Q: How does a binder grip a site where hydrophobic side chains lie among many acidic ones? The target is the putative N-acetyltransferase YjaB, and the binder is an 87-residue miniprotein.

Target: MNKGDIRRAQVADAPAMARIVSDWEAATDWMPSIYGPEEIADMIREAMPEREMWVAGNPIEGYLSFDPKVNRVGGLYCRKTGAGLGKALMEKAKEGRDFIWLHTHEANEAAQRFYKREGFEEVSRHDGDIHKGLREVRMEWRR

Starting binder: SKKVSEETKEQITYLARRMVEYAEENTDDIDESDVEMAKEVASKVSEVSSLGRRLGRELIDALNNKDWKGVLKTIIFLYHLYVKERF

Folding the sequences together gives this model.
Amino acid sequence: MNKGDIRRAQVADAPAMARIVSDWEAATDWMPSIYGPEEIADMIREAMPEREMWVAGNPIEGYLSFDPKVNRVGGLYCRKTGAGLGKALMEKAKEGRDFIWLHTHEANEAAQRFYKREGFEEVSRHDGDIHKGLREVRMEWRR
Amino acid sequence: SKKVSEETKEQITYLARRMVEYAEENTDDIDESDVEMAKEVASKVSEVSSLGRRLGRELIDALNNKDWKGVLKTIIFLYHLYVKERF
């Protein structure tokens, strides 16, 4: 368990963060895997100045991206479930806030269960913007 | 702050849908208006950052060579980067 090892991500962390995403996509049958880790790292670096990004573990085992301008969790990825990393990262998004929201895929039932345990409630579902069969669930958390 | 306008986000989303439709229909008969909109998007994202400039050049190159798979890949990348903001 990462006890005091949650910290703000830095540019040098982008490759490790991207590998977590890439490995997850490769293991997830319903998720299109269009990009390699280098392309994902480019996206992470590009977004980093506008986000609160947190990493957990040493070596890095999870990360969360939060957009404070709209109170959105943009992504939460953990290599291992059941170790408390997801909860610890989510607490960074909740700190100082009374409301946050996210989208997750309808097919990602494990993530939906985790968000419900974290106090999120589903408020709506919708077709994906560009692939209608890749449906999304909007979930909200209120303190 | 490096921002893409809401109009450009709408254009990227529209083009992503159209390019997926073209690919699903297995057609190279791309509407010229979609091609012109893609060129406009390339110009706008080139102003955002060094990554945006690289992607804008890649999009223009793919369009000029009628590399529709390259256009699709690049437009989808722009969608995830600037519209969906997945990361």

A: It has to cover nonpolar surface while accommodating the surrounding charges. All structures here are predicted, and the binding outcomes are computed from them rather than measured.

Q: The binder's Tyr79 touches target Asp129 and Ile130, and its Arg86 pairs with Glu25. What's the outcome of Tyr79Lys with Arg86Asp?

A: A large predicted reduction in binding. Lys79 and Asp86 form salt bridges with target Asp129 and Arg72, respectively, but these apparently cannot replace the original contacts. The starting design remains the parent sequence.

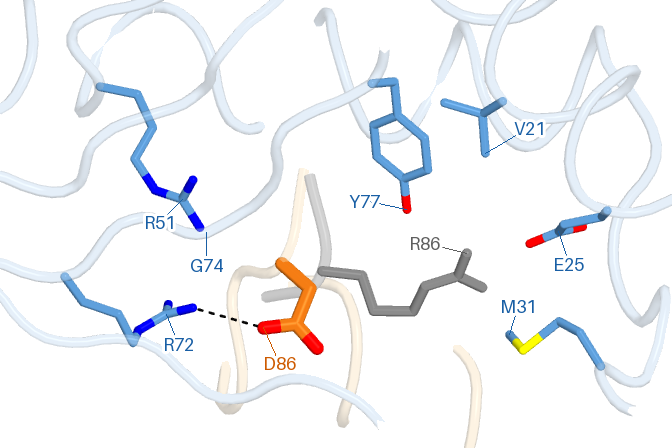
Arg86Asp, with the old side chain gray, the new one orange, and target residues including Glu25 and Arg72 blue. Throughout, dashed lines are the polar contacts of just the one model drawn; the discussion ignores those that don't recur across predictions.

Q: Binder Arg54 pairs with target Asp42, and Tyr82 hydrogen-bonds to target Glu46. Is the binder improved by Arg54Leu and Tyr82Ile?

A: It appears not; predicted binding worsens. Neither replacement keeps a steady contact, probably because hydrocarbon offers these carboxylates no partner.

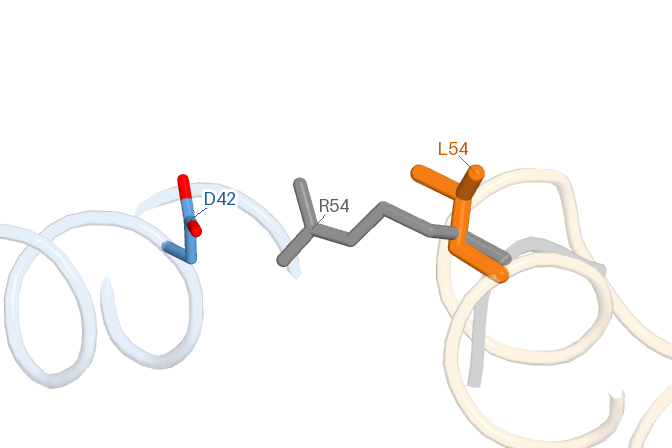
Arg54Leu beside target Asp42.

Q: Binder Ile75 has no steady contact, Phe77 lies against target Tyr35, Glu39 and Met43, and Glu85 bridges target Arg51 and Arg72 near Asp67. Should Ile75Val, Phe77Tyr and Glu85Lys go into affinity maturation?

A: Yes; they boost predicted binding and join the parent sequence. Binder Tyr77 adds a hydrogen bond to the target's Glu39 backbone, while Lys85 gives up the bridges but removes a like charge near Asp67. Either could help.

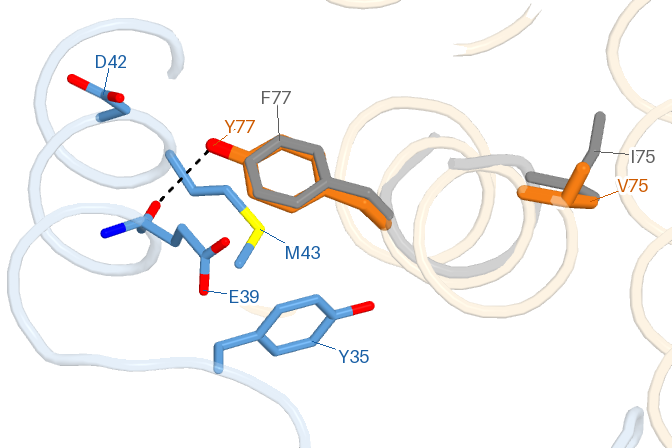
Phe77Tyr and Ile75Val with target Tyr35, Glu39 and Met43.

Q: Binder Ser49 bonds to target Glu46, and Ile76 rests on target Ile34 and Ile130. With Ser49Arg, Ile76Thr and Arg86Met, which removes Glu25's partner, would binding get stronger?

A: No, it is expected to stay about the same. Thr76 keeps a backbone bond to target Tyr35, while Arg49 and Met86 only graze the surface. New packing elsewhere may compensate. The parent sequence stands.

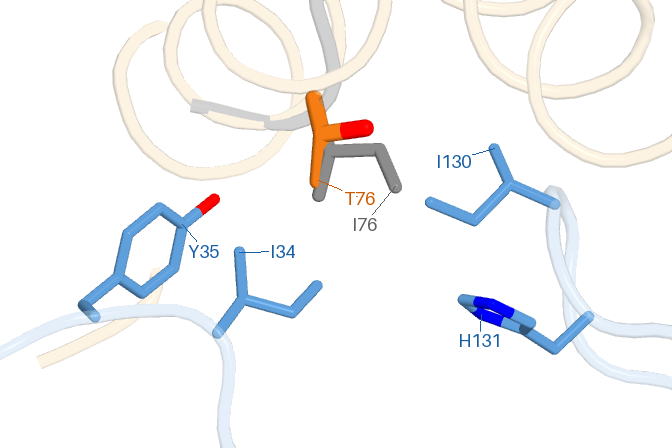
Ile76Thr among target Ile34, Tyr35 and Ile130.

Q: Binder Lys3 sits near target Lys69, Arg17 bonds to target Asp129, and Leu81 covers target Met43 and Glu46. What comes of Lys3Pro, Arg17Met and Leu81Phe, plus Ile76Gly?

A: A large drop in predicted binding. Phe81 misses Met43, and Gly76 loses the isoleucine's packing and may also loosen helix 4.

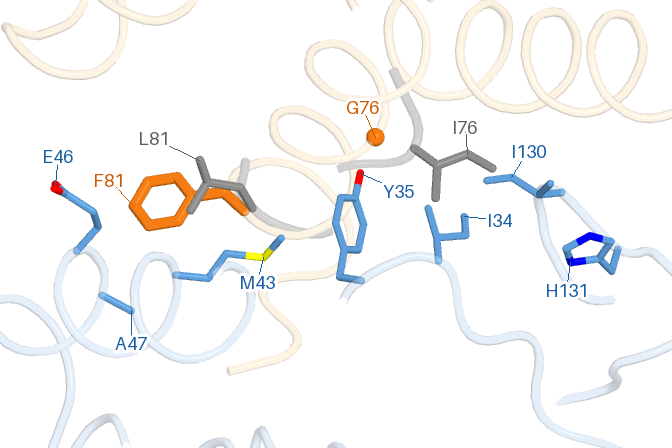
Leu81Phe and Ile76Gly with target Ile34, Met43, Glu46 and Ile130.

Q: Binder Ala16 and Val20 touch target Ile130 and His131, while Phe87 nestles among target Val21, Ile40, Met43 and Ile44. Do Ala16Asn, Val20Pro and Phe87Met improve things?

A: It appears not; modelled binding is far worse. Positions 16 and 20 lose their contacts, and Met87 misses Val21. Proline probably disrupts helix 1 as well.

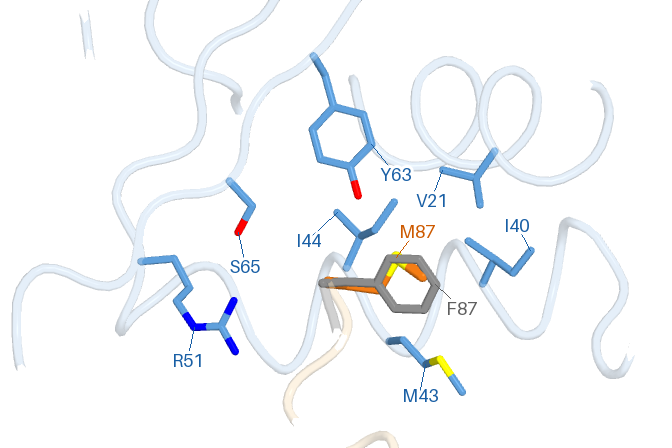
Phe87Met among target Val21, Ile40, Met43 and Ile44.

Q: Binder Leu51 lies against target Asp42 and Glu46, Lys73 pairs with target Glu39, and Lys84 engages target His103 and Glu136. Should Leu51Phe, Lys73Arg and Lys84Phe advance, along with Lys3Phe?

A: No; they severely undermine predicted binding. Phe51 keeps its partners and Arg73 its salt bridge, so the lost pairing between position 84 and Glu136 is a likely cause.

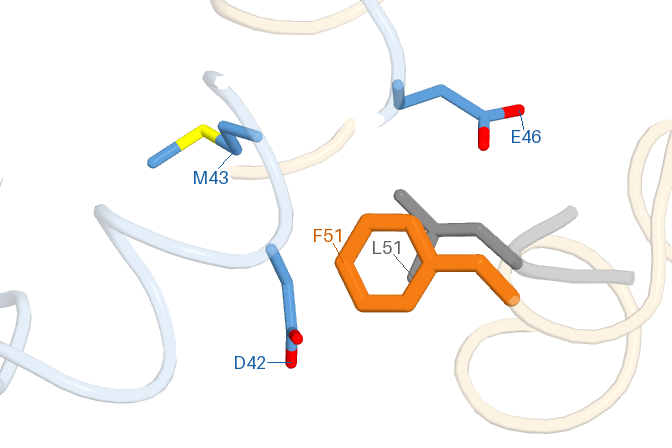
Leu51Phe beside target Asp42, Met43 and Glu46.

Q: If the binder carried Ala16Leu, beside target Ile130, and Phe87Tyr, in the hydrophobic pocket, would binding strengthen?

A: Yes, it is predicted to, and both enter the parent sequence. Leu16 still touches Ile130, while Tyr87 adds a hydrogen bond to target Glu25. That bond or the larger leucine surface could explain the gain.

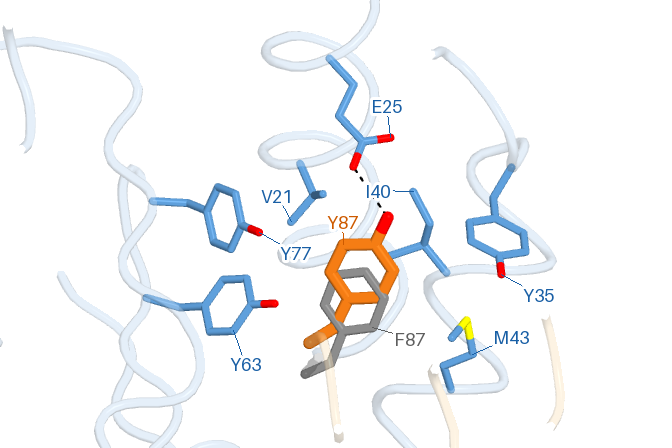
Phe87Tyr with target Val21, Glu25, Tyr35 and Met43.

Q: Binder Ser49 bonds to target Glu46, Arg54 to Asp42, and both Arg86 and Tyr87 to Glu25. What's the outcome of Ser49Gln, Arg54Tyr, Arg86Lys and Tyr87Phe?

A: A predicted reduction. Phe87 preserves the pocket packing, but those polar bonds to the acids disappear, which probably accounts for it.

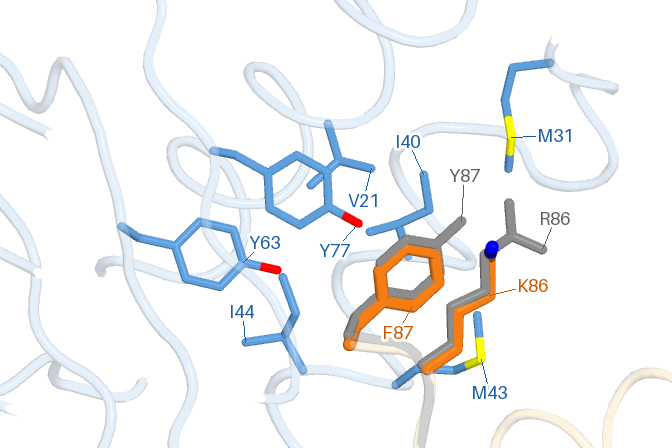
Tyr87Phe and Arg86Lys with target Val21, Met31 and Met43.

Q: Is the binder improved by Leu51Phe, over target Asp42 and Glu46, together with Tyr87Phe in the pocket?

A: Apparently not; computed binding worsens. Phe51 keeps the same neighbors, while Phe87 loses contact with target Glu25 and Tyr77. This step cannot separate those losses from the added bulk at 51.

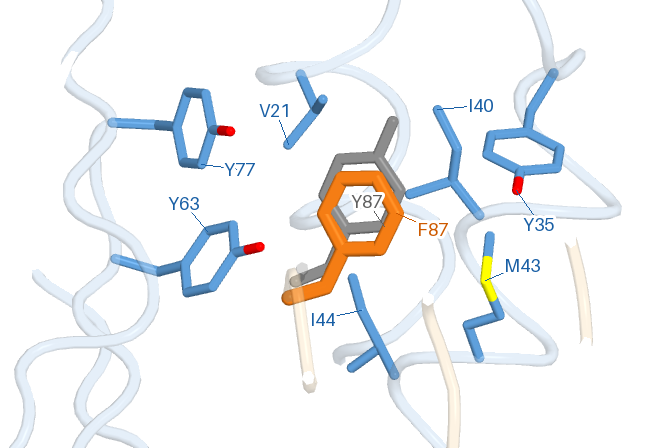
Tyr87Phe among target Val21, Tyr35, Ile40 and Tyr77.

Q: Binder Val20 grazes target Ile130, Tyr82 bonds to Glu46, and Lys85 now pairs with target Asp67. Should Val20Ala, Tyr82Arg and Lys85Arg go forward?

A: No; they seem to undermine binding in the model. Arg82 and Arg85 pair with target Glu46 and Glu50, but Arg85 leaves Asp67 and approaches target Arg51, where repulsion may offset the gains.

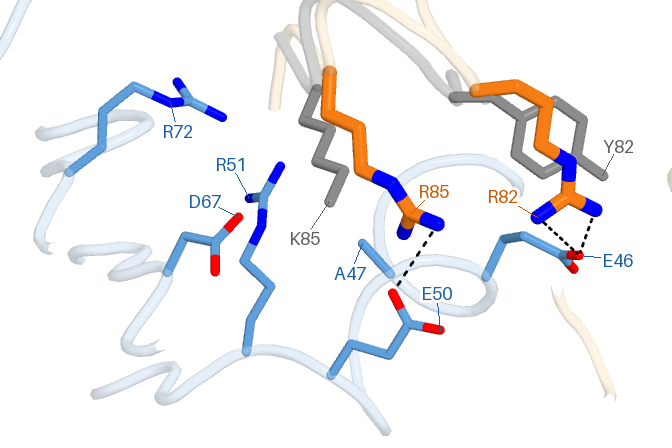
Lys85Arg and Tyr82Arg with target Glu46, Glu50, Arg51 and Asp67.

Q: Binder Lys2 has no steady contact, whereas His80 both leans on and hydrogen-bonds to target Tyr35. Would Lys2Ser with His80Asn strengthen binding?

A: No, it is expected to weaken. Asn80 only brushes Tyr35, and binder Tyr87 loses its packing there too, suggesting that the histidine ring helps organize this patch.

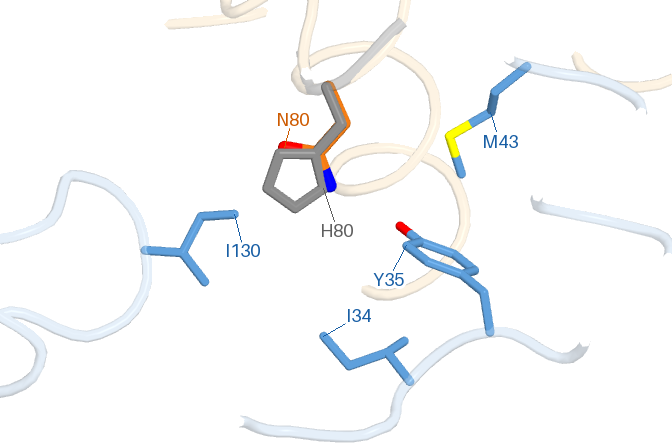
His80Asn near target Tyr35 and Ile130.

Q: Binder Lys3, Ile76, Leu81 and Lys85 contact target Glu50, Ile130, Met43 and Asp67, respectively. What follows from Lys3Phe, Ile76Phe, Leu81Thr and Lys85Gln?

A: Reduced predicted binding. Phe76 reaches target Ile34, but Thr81 loses Met43 and neutral Gln85 loses the salt bridge, which may matter more.

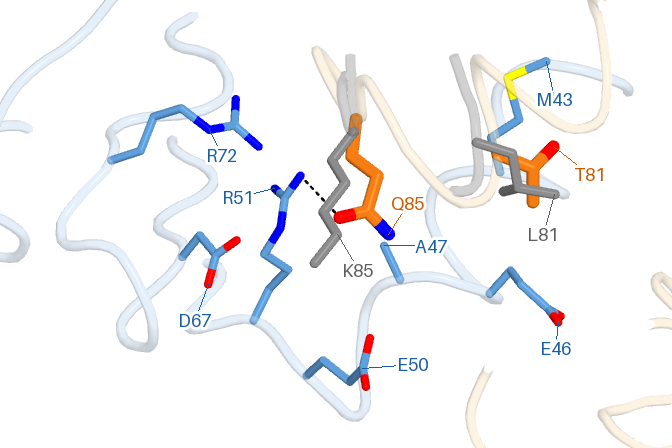
Lys85Gln and Leu81Thr with target Met43, Arg51 and Asp67.

Q: Binder Leu16 touches target Ile130, Leu81 covers Met43, and Lys84 bridges target Asp129 and Glu136. Do Leu16Ile, Leu81Lys and Lys84Leu help?

A: It appears not; predicted binding falls sharply. Ile16 keeps its contact, but Lys81 leaves Met43 and Leu84 forms neither bridge. Charge and hydrocarbon seem to be misplaced on helix 4.

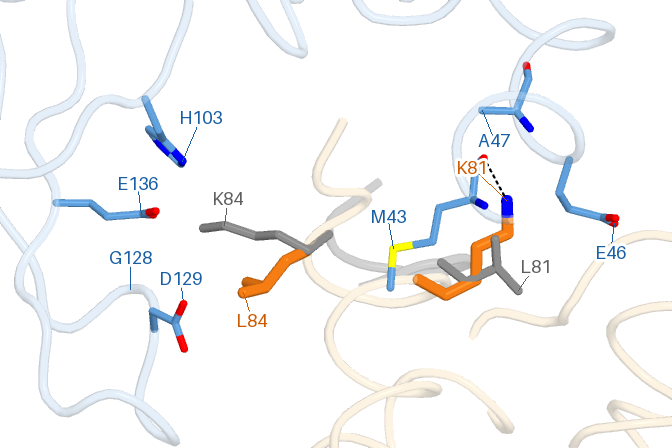
Lys84Leu and Leu81Lys with target Met43, Asp129 and Glu136.

Q: Binder Ser49 and Arg54 hold target Glu46 and Asp42. Do Ser49Asn and Arg54Gly belong in affinity maturation?

A: No; they lower predicted binding. Asn49 retains the hydrogen bond, so the likelier cost is Gly54, which drops the salt bridge and may destabilize helix 3.

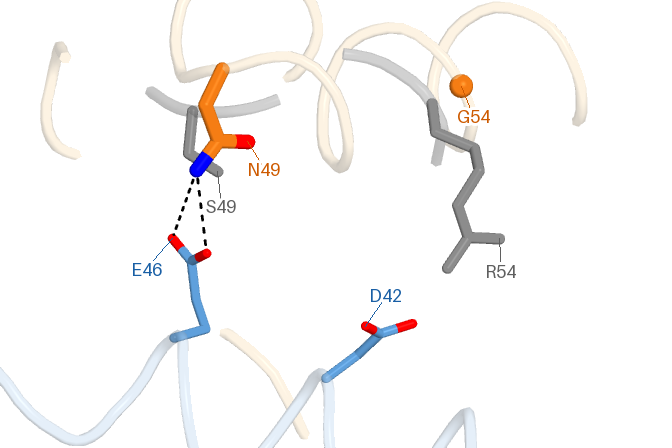
Ser49Asn and Arg54Gly beside target Asp42 and Glu46.

Q: Would binding strengthen with Tyr82Glu and Arg86Asp, replacing partners of target Glu46 and Glu25?

A: No, it is predicted to weaken greatly. Glu82 has no steady contact, and Asp86 turns to target Arg72. The acids they used to partner probably repel them.

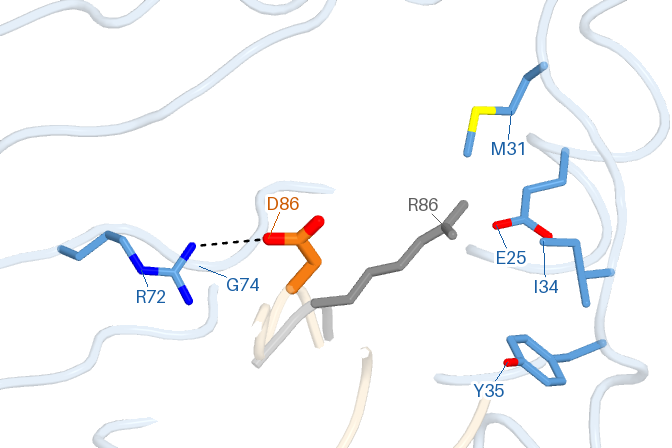
Arg86Asp with target Glu25 and Arg72.

Q: Binder Lys3 touches target Glu50, and Tyr87 fills the pocket. What's the outcome of Lys3Asn with Tyr87Leu?

A: A predicted reduction. Asn3 makes only glancing contact. Leu87 stays in the pocket but misses target Tyr35 and Glu25, suggesting that hydrophobicity alone is not enough.

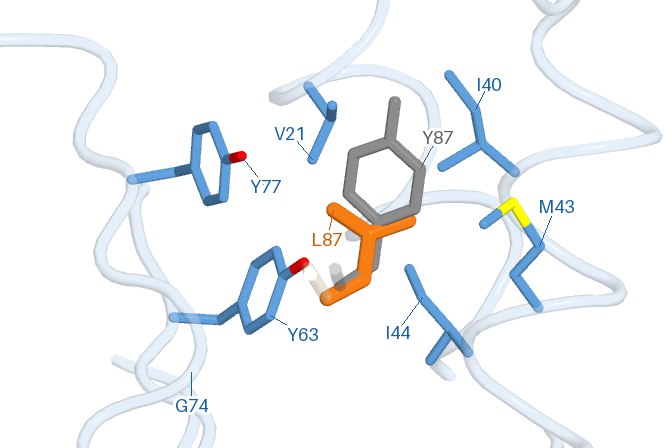
Tyr87Leu among target Val21, Ile40, Met43 and Ile44.

Q: Binder Val20 skims target Asp129 and Ile130, Lys73 now lacks a steady partner, and Arg86 and Tyr87 engage target Glu25. Is the binder improved by Val20Leu, Lys73Arg, Arg86Leu and Tyr87Phe?

A: It appears so; predicted binding improves, and this becomes the parent sequence. Leu20 settles against Ile130, a plausible gain. Arg73 stays free, Leu86 hardly engages and both Glu25 bonds vanish, so the contacts explain this only partly.

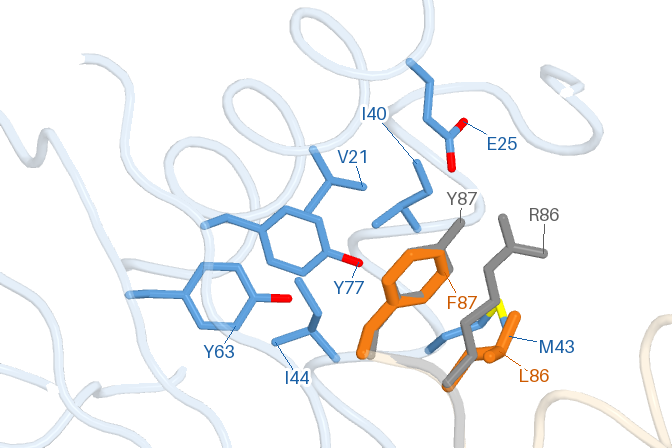
Tyr87Phe and Arg86Leu with target Val21, Glu25 and Met43.

Q: Which design is best overall?

A: That one, with a confidently modelled interface and far better predicted binding than the start. It carries the substitutions Ala16Leu, Val20Leu, Lys73Arg, Ile75Val, Phe77Tyr, Glu85Lys and Arg86Leu.

Final binder: SKKVSEETKEQITYLLRRMLEYAEENTDDIDESDVEMAKEVASKVSEVSSLGRRLGRELIDALNNKDWKGVLRTVIYLYHLYVKKLF

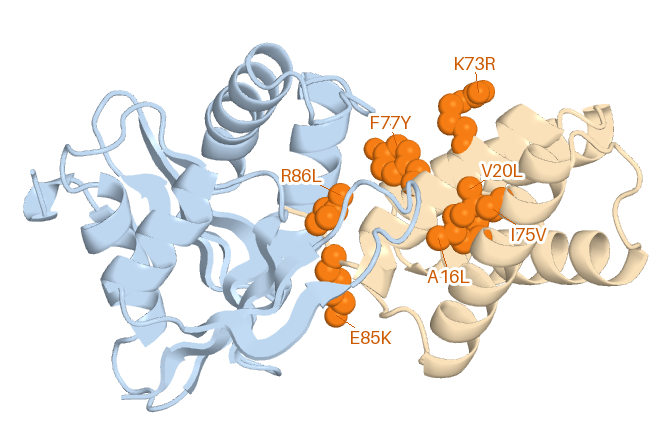
The final complex, with the target pale blue, the binder pale orange, and side chains that differ from the start as orange spheres.

Q: What does this target want from a binder?

A: The predictions favor nonpolar packing bordered by partners for the target's acids, though every step combines substitutions, so individual roles are inferred. For packing, they favor an aromatic binder residue 87 in the target's Val21, Ile40 and Met43 pocket, binder Tyr77, His80 and Leu81 over target Tyr35 and Met43, and leucines at 16 and 20 against target Ile130.

Around these, they favor binder Arg54 for target Asp42, Lys84 for Asp129 and Glu136, hydrogen-bond donors at 49 and 82 for Glu46, and lysine at 85. Designs fare worse with acids at binder positions 82 or 86, glycine or proline within the contacting helices, or hydrophobic replacements at 54 and 84. The salt bridge from position 86, however, appears dispensable.